A helical minibinder against an archaeal DUF2240 family protein

The starting design is a helical minibinder of 83 residues that lays its second helix across the target, an archaeal protein of the DUF2240 family, with some support from its first helix. Nothing here was measured at the bench: the structures and the effects of every change are computed predictions.

Target sequence: MTSELEVALAQVFAKKGKGELAEKEFVFAASFDLRWFTPKEAQRLLDIGIESELLVLDGDKVKPTFDHRSVKAPSGYKPSPELLRSPTRPKGMFLKLVDKISAEKEVPAKKVISEVNTIQDRMGVETEVAVLIVARSYGIDVGKYLDEIEEGIATRYKKK

Starting design: SKKREKKIEALAEDFPALLKGNSKQGKKILKIVVKQKLYAAEGEIRKKLKRILKKVKKAIKRPISDAEKEEIARELAVVTLEQ

Co-folded model of the target and the binder:
């Protein structure tokens, strides 16, 4: 099911007819071309898209991570102002734990992710399991994440 | 061989959750690791993982010795290399 955020982001790229946009192009499209938002609000939409992992920044270009060309919008679509007032989508479990490790131990997130990748490759475990192992190597309390990750693993493998 | 033994010891050190005292969370993480591998395993590897899982579940219920921790970690490392 397509979210309103996906619809809005897809329309920005459709307005320009491009699969990628410079940051300034995105802001201009959502503000002046589409007349949805002020430039400040258009920047917030861009930030929300990146934080939600629906957009990725590759060099100086912004790209959708989803099949935006297949997303349909109603005629005359204009996003709700609530789209910008909603907090960013909750980070996935992986990013929550990376940020927790980084903040509590004052270690760059990039270093934490590198350690997770190493553990994942060497031990042959899923990403969310690898980040639990890294968190414990730093002595971080992960008790509230254990049941959710265990159930997610069990569900994933039971569908096979 | 010396090369295989070094790989086994390196992997046994990669199971840090087991090596940190008798931490309940570490043992639960190890259970998740073993269950994930068990779901994907067949034949003899699956039998070994079932034995390891039994030991880990027992270890969650009560403290185990450092020697028992090392045995579990090494057994899992061997199976990880075989898989």
């Amino acid at each position: 099911m397509t979210s309103e955020l996906e619809v809005a982001l897809a329309q920005v790229f459709a307005k320009k007819g491009k699969g990628e946009l410079a940051e300034k192009e995105f802001v201009f499209a959502a503000s002046f071309d589409l007349r949805w938002f002020t430039p400040k609000e258009a920047q917030r939409l861009l930030d929300i898209g990146i934080e939600s992992e629906l957009l990725v920044l590759d060099g100086d270009k912004v790209k959708p991570t989803f099949d935006h060309r297949s997303v349909k919008a109603p005629s005359g679509y204009k996003p709700s102002p609530e789209l910008l007032r909603s907090p960013t989508r909750p980070k996935g479990m992986f990013l929550k734990l990376v940020d927790k490790i980084s903040a509590e131990k004052e270690v760059p997130a990039k270093k934490v992710i590198s350690e997770v990748n190493t553990i994942q490759d060497r031990m042959g475990v899923e990403t969310e399991v690898a980040v639990l192992i890294v968190a414990r190597s730093y002595g971080i309390d992960v008790g509230k994440y254990l049941d959710e990750i265990e159930e997610g693993i069990a569900t994933r493998y039971k569908k096979k | 061989s010396k090369k295989r033994e070094k790989k086994i010891e390196a992997l046994a050190e990669d199971f840090p959750a087991l090596l940190k005292g008798n931490s309940k969370q570490g043992k639960k993480i190890l259970k998740i690791v073993v269950k994930q591998k068990l779901y994907a395993a067949e034949g003899e590897i699956r039998k070994k993982l079932k034995r390891i899982l039994k030991k880990v579940k027992k270890a969650i219920k009560r403290p185990i010795s450092d020697a028992e921790k090392e045995e579990i970690a090494r057994e899992l490392a061997v199976v990880t290399l075989e898989q």

At one end of the interface, binder Gln25 hydrogen bonds to the target loop running from Asp141 to Gly143, and binder Ser23 bonds to target Arg136. In the middle, binder Ile29, Ile32 and Val33 cover a largely hydrophobic surface that includes target Val125, Val129, Leu132 and Leu146, while binder Lys31 and Lys35 form salt bridges with target Glu150. Farther along, binder Gln36 and Lys37 bond to the target backbone between Met123 and Glu126, and binder Tyr39 rests on target Ile153, Ala154 and Tyr157. The binder's first helix meets target Arg122 and Met123 through Leu11, Asp14 and Phe15.

Each mutant is compared with the parent sequence, meaning the best design up to that point, and its changes are carried forward only if it ranks better. All changes are in the binder.

The first mutant is K20W, at a loop lysine that has no steady contact with the target. It ranks about the same as the parent sequence. The tryptophan finds no lasting partner either, so its large ring probably adds little buried surface, and the lysine stays.

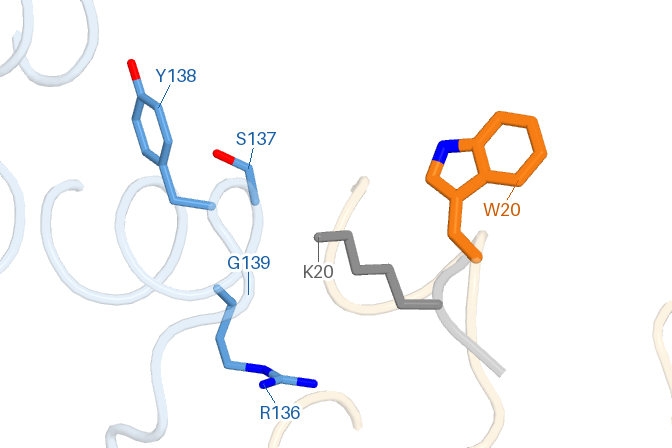
K20W near target Arg136, Ser137 and Tyr138, with the old side chain in gray, the new one in orange and the target's residues in blue. Dashes in these pictures mark polar contacts in a single prediction; the text counts only contacts that most of the models share.

Q36F replaces the second-helix glutamine that bonds to the backbone of target Gly124 and Glu126 and lies against Val125, Glu126, Ile153 and Tyr157. This change is predicted to diminish binding. The phenylalanine touches target Glu126, Val129, Ile153 and Tyr157, but it has no group to make the hydrogen bonds and no longer meets Val125. The way this particular ring sits seems to repay too little of what the glutamine provided.

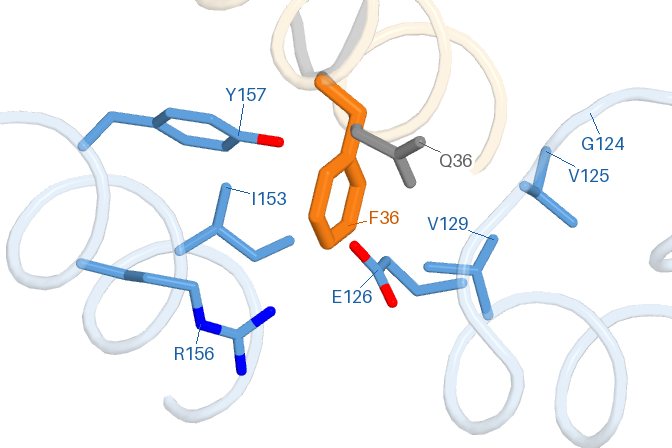
Q36F among target Gly124, Val125, Glu126, Val129, Ile153 and Tyr157.

Q25Y+I29M+Y39M spans the second helix. Besides bonding to the target's Asp141 loop, Gln25 touches Arg136 and Leu146. Ile29 sits on target Leu132, Arg136 and Leu146, and Tyr39 on Ile153, Ala154 and Tyr157. The mutant ranks far worse. Tyr25 lies against target Gly143 and Leu146 with none of the glutamine's hydrogen bonds, Met29 trades Leu146 for Ile133, and Met39 keeps only Tyr157. Losing the polar attachment at position 25 is a plausible cause, but the blame cannot be divided among changes made together.

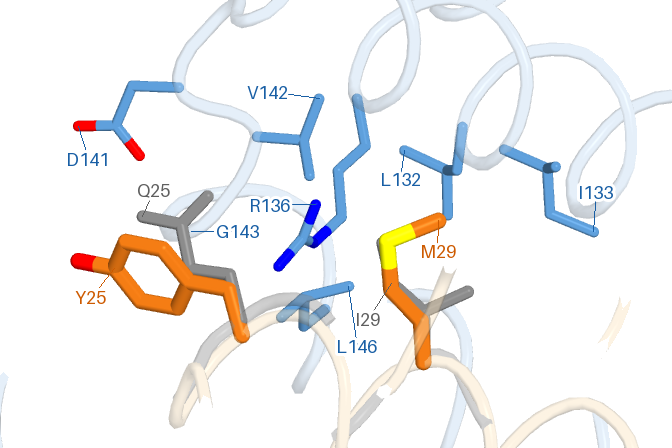
Q25Y and I29M beside target Leu132, Ile133, Arg136, Asp141, Gly143 and Leu146.

In K20Y+K28F+Q36M, the residues replaced are the free loop lysine, a second-helix lysine that leans on target Leu146, and the glutamine that bonds to the Gly124 and Glu126 backbone. The combination ranks worse than the parent sequence. Tyr20 has no steady partner, and Phe28 touches target Leu146 and Glu150. Met36 keeps the glutamine's neighbors but not its hydrogen bonds, which may contribute to the decline, although the other changes could be involved too.

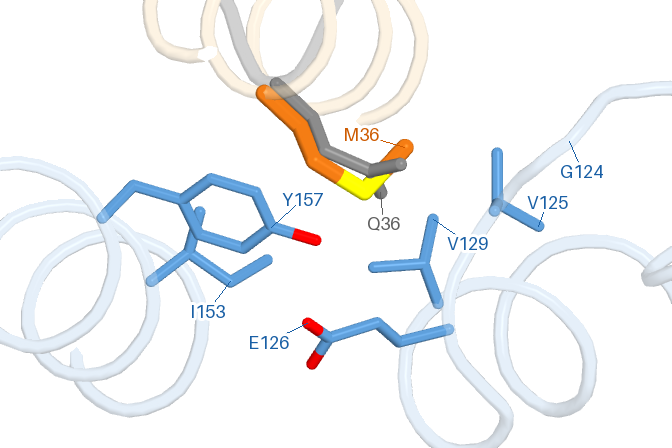
Q36M with target Gly124, Val125, Glu126, Val129, Ile153 and Tyr157.

F15I alters the first helix, where the phenylalanine rests on target Met123. The change is predicted to boost binding, and this mutant becomes the parent sequence. The isoleucine only grazes Met123, while binder Ala10 comes into contact with target Arg122. The helix may settle a little differently around the smaller side chain, but the contacts offer no clear explanation for the gain.

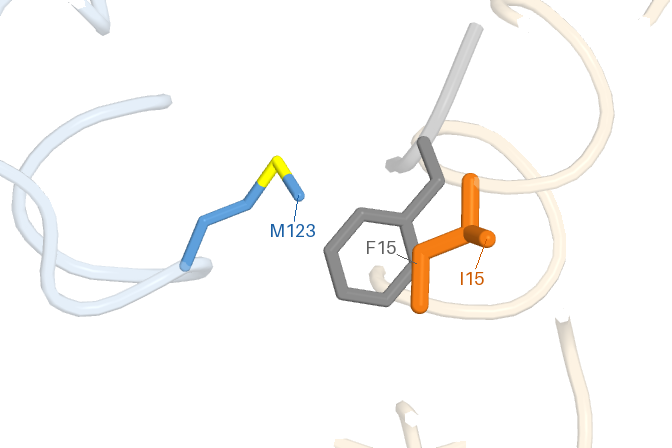
F15I next to target Met123.

E9K reverses the charge of a first-helix glutamate that makes no steady contact with the target. The ranking is essentially unchanged, and the glutamate is kept. The lysine is just as uninvolved, which suggests that the target is too far off for the sign of this charge to matter much.

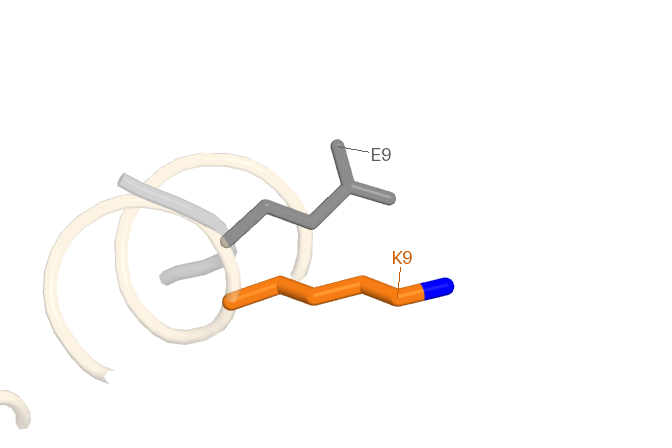
E9K, with no target residue close enough to be drawn.

K28I puts a branched hydrophobic residue in place of the lysine lying on target Leu146. Predicted binding holds level, so the change is not adopted. Isoleucine touches the same leucine and nothing new. The hydrocarbon part of a lysine can cover a leucine reasonably well, so the two side chains may be doing much the same job.

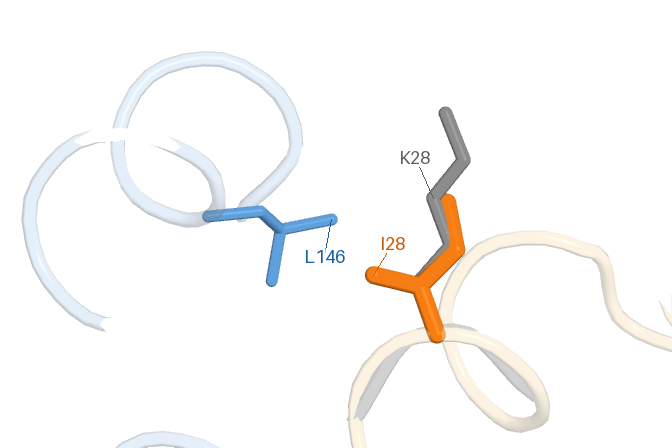
K28I against target Leu146.

E42D shortens an acidic residue in the loop after the second helix, where the glutamate has no regular partner on the target. This mutant ranks alongside the parent sequence and is set aside. Aspartate preserves the charge and likewise stays clear of the target. Nearby, binder Ala40 picks up a contact with target Tyr157, to no evident benefit.

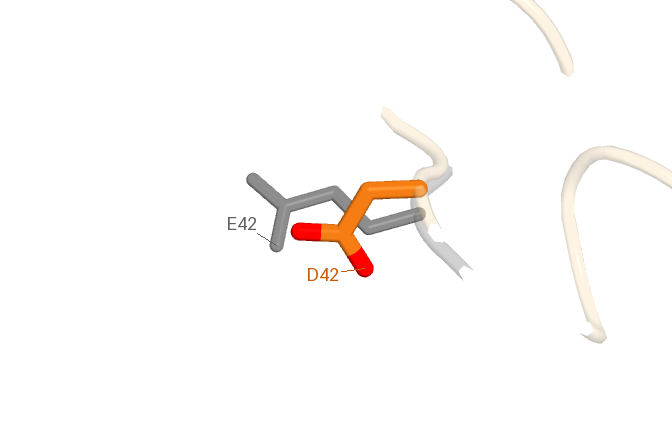
E42D, which has no target residue near enough to show.

Q25F takes up position 25 on its own. In the current parent sequence, the glutamine bonds to target Asp141 and the backbone of Val142, and also touches Arg136 and Leu146. The mutant ranks worse. Like the earlier tyrosine, phenylalanine lies on target Gly143 and Leu146 without any hydrogen bond, and binder Ile29 loses its contact with Leu146. This single change is good evidence that the loop prefers a polar partner to an aromatic ring.

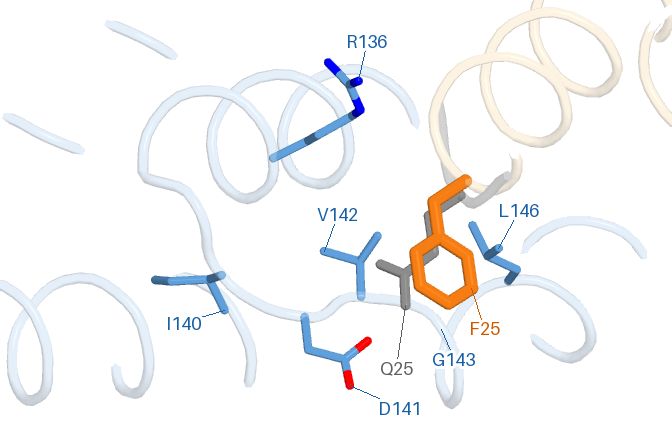
Q25F beside target Arg136, Asp141, Val142, Gly143 and Leu146.

A40R lengthens a residue at the end of the second helix, where alanine just brushes target Tyr157. There is no appreciable effect on predicted binding, and the alanine remains. The arginine does lie against Tyr157 and hydrogen bond to it. At the rim of an interface, however, such a bond competes with water and restrains a flexible side chain, which may cancel its value.

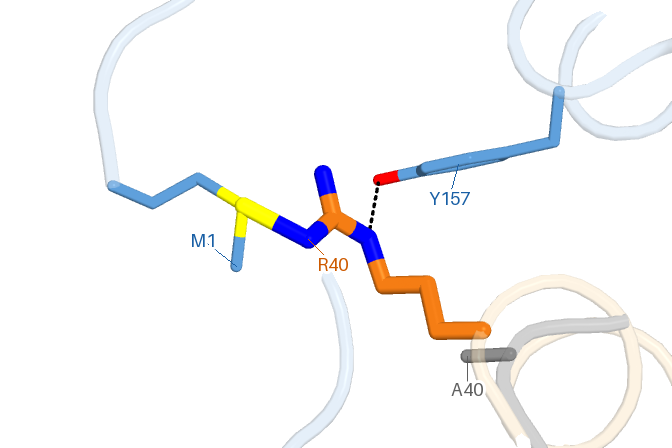
A40R with target Tyr157 and Met1.

A10K changes the first-helix alanine that now touches target Arg122. It ranks neither better nor worse, leaving the parent sequence as it is. The lysine also touches Arg122, and its length presumably lets the two positive charges stay apart.

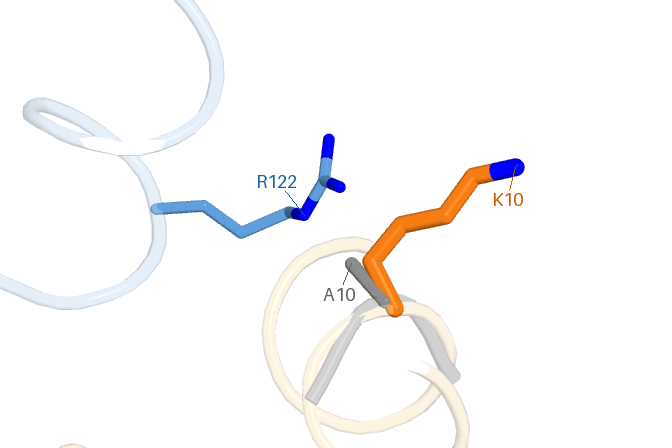
A10K next to target Arg122.

K28F+I29Y+I32Y brings aromatic rings to the middle of the second helix. Here Lys28 touches target Leu146, Ile29 touches Leu132, Arg136 and Leu146, and Ile32 touches Val129 and Glu150. The mutant ranks far worse, and the binder can no longer be placed on the target with confidence, so its contacts cannot be interpreted. A reasonable guess is that the rings are too bulky for a helix lying this close to the target, though no single change can be held responsible.

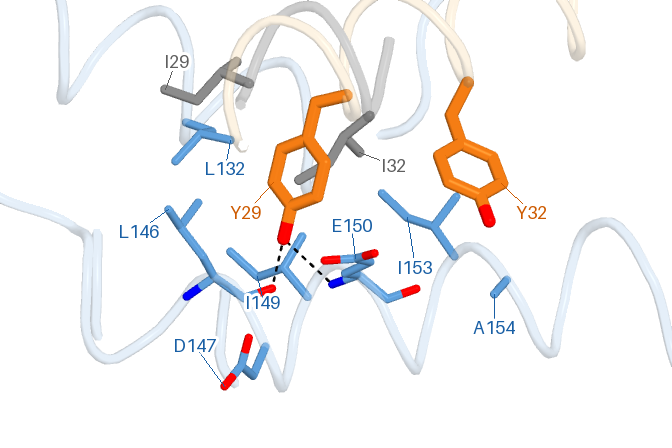
I29Y and I32Y with target Leu132, Leu146, Ile149, Glu150 and Ile153.

A10E+Q25E+A59I involves the alanine beside target Arg122, the glutamine bonded to target Asp141 and Val142, and a third-helix alanine with no steady target contact. Together these changes are predicted to diminish binding. Glu10 touches Arg122 without forming a salt bridge, and Ile59 stays off the target. Glu25 bonds to the backbone of target Val142 and Gly143 and gains a salt bridge with Arg136, but it puts a negative charge close to Asp141, where the glutamine could donate a hydrogen bond. Losing that bond is common to the tyrosine, phenylalanine and glutamate variants and is a likely cause, though the accompanying changes may also count.

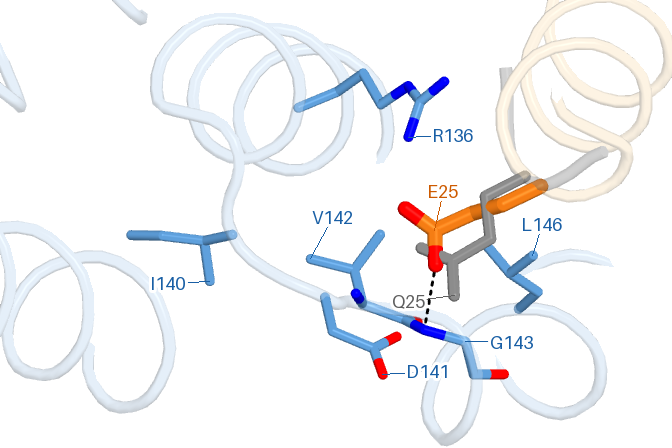
Q25E among target Arg136, Asp141, Val142, Gly143 and Leu146.

Y39V shrinks the tyrosine that covers target Ile153, Ala154 and Tyr157. The ranking stays about where it was, and the tyrosine is retained. Valine reaches only Tyr157, and binder Gln36 loses its bond to target Gly124 and its contact with Tyr157, while binder Ile32 gains a contact with target Ile149. Either the adjustments offset one another or the large ring contributes less than its footprint suggests.

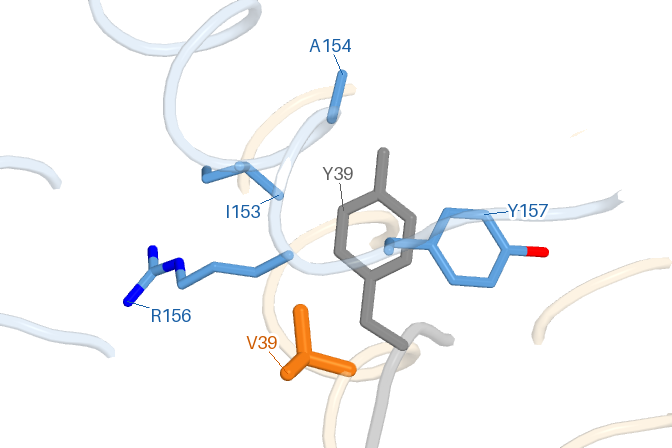
Y39V near target Ile153, Ala154 and Tyr157.

K37V removes the second-helix lysine that hydrogen bonds to the backbone of target Met123. This one ranks worse than the parent sequence. Valine makes no steady contact, binder Gln36 loses its bond to target Gly124, and binder Ile29 comes away from Leu146. The lysine probably helps hold this end of the helix by reaching a backbone carbonyl, which a short nonpolar side chain cannot do. Valine's low helix propensity may add to the cost.

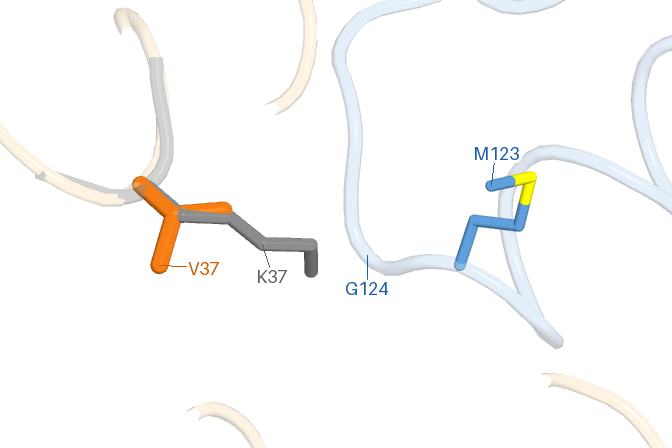
K37V beside target Met123 and Gly124.

Q36Y returns to the glutamine that bonds to the Gly124 and Glu126 backbone and touches target Val125, Glu126, Ile153 and Tyr157. The mutant ranks about even with the parent sequence and is not carried forward. Tyrosine keeps the same neighbors without the hydrogen bonds, so those bonds are evidently not indispensable. Its fit may compensate better than that of phenylalanine or methionine, but those were tried in an earlier parent sequence, and the contacts do not settle the difference.

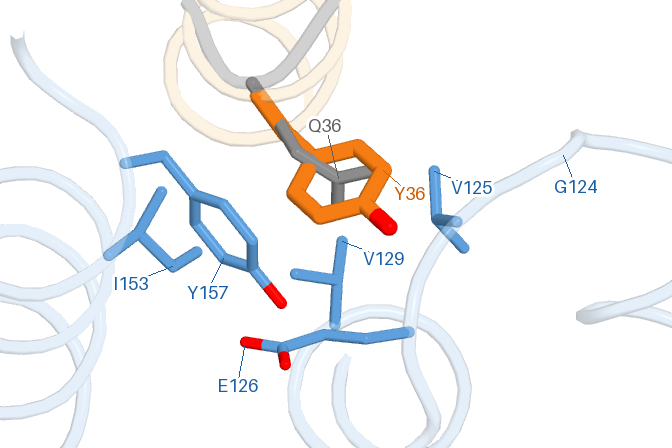
Q36Y among target Gly124, Val125, Glu126, Val129, Ile153 and Tyr157.

I15F+P16K+K28I restores the original residue where isoleucine grazes target Met123, replaces a first-helix proline that has no steady target contact, and again swaps the lysine on target Leu146. The mutant ranks better and becomes the parent sequence. Phe15 rests on Met123, Ile28 on Leu146, and Lys16 has no regular partner. Binder Lys37 gains a bond to the backbone of target Gly124, while binder Ala10 leaves Arg122, Leu18 leaves Ile133 and Gln25 leaves Arg136. Proline lacks the backbone amide hydrogen that a helix uses, so removing it may steady the first helix. That fits the observations that K28I alone was neutral and that Ile15 had outranked Phe15, but P16K was never tried alone, and the gain belongs to the combination.

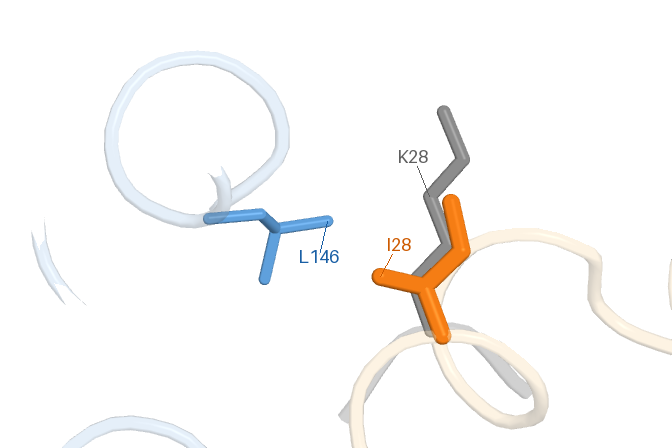
K28I with target Leu146.

This is the best design of the run. It ranks far better than the start and has a confidently predicted interface, although with Phe15 restored it differs only by P16K+K28I.

Final design: SKKREKKIEALAEDFKALLKGNSKQGKIILKIVVKQKLYAAEGEIRKKLKRILKKVKKAIKRPISDAEKEEIARELAVVTLEQ

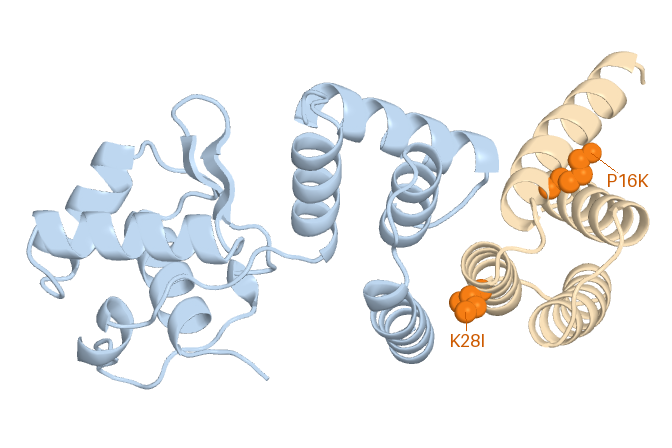
The whole final complex, with the target in pale blue, the binder in pale orange and the side chains that differ from the start as orange spheres.

Against this target, the predictions favor a closely fitted helix with a polar attachment at each end. Binder position 25 is best served by glutamine, which can bond to both target Asp141 and the neighboring backbone, and position 37 by a long donor such as lysine for the backbone of target Met123 and Gly124. Glutamine suits position 36, where tyrosine is also tolerated. In between, the best design keeps aliphatic residues at 29, 32 and 33, with either lysine or isoleucine at 28 covering target Leu146. It also keeps the salt bridges from binder Lys31 and Lys35 to target Glu150 and from binder Asp14 to target Arg122, though these residues were never varied.

The predictions argue against an aromatic or probably an acidic residue at 25, phenylalanine at 36, valine at 37, and crowding 28, 29 and 32 with rings all at once. The single changes tried at 9, 10, 20, 39, 40 and 42 make little difference, even where they add a contact. Both improvements involve binder positions 15 or 16, so the first helix beside target Met123 deserves attention, for its own shape as well as for what it touches.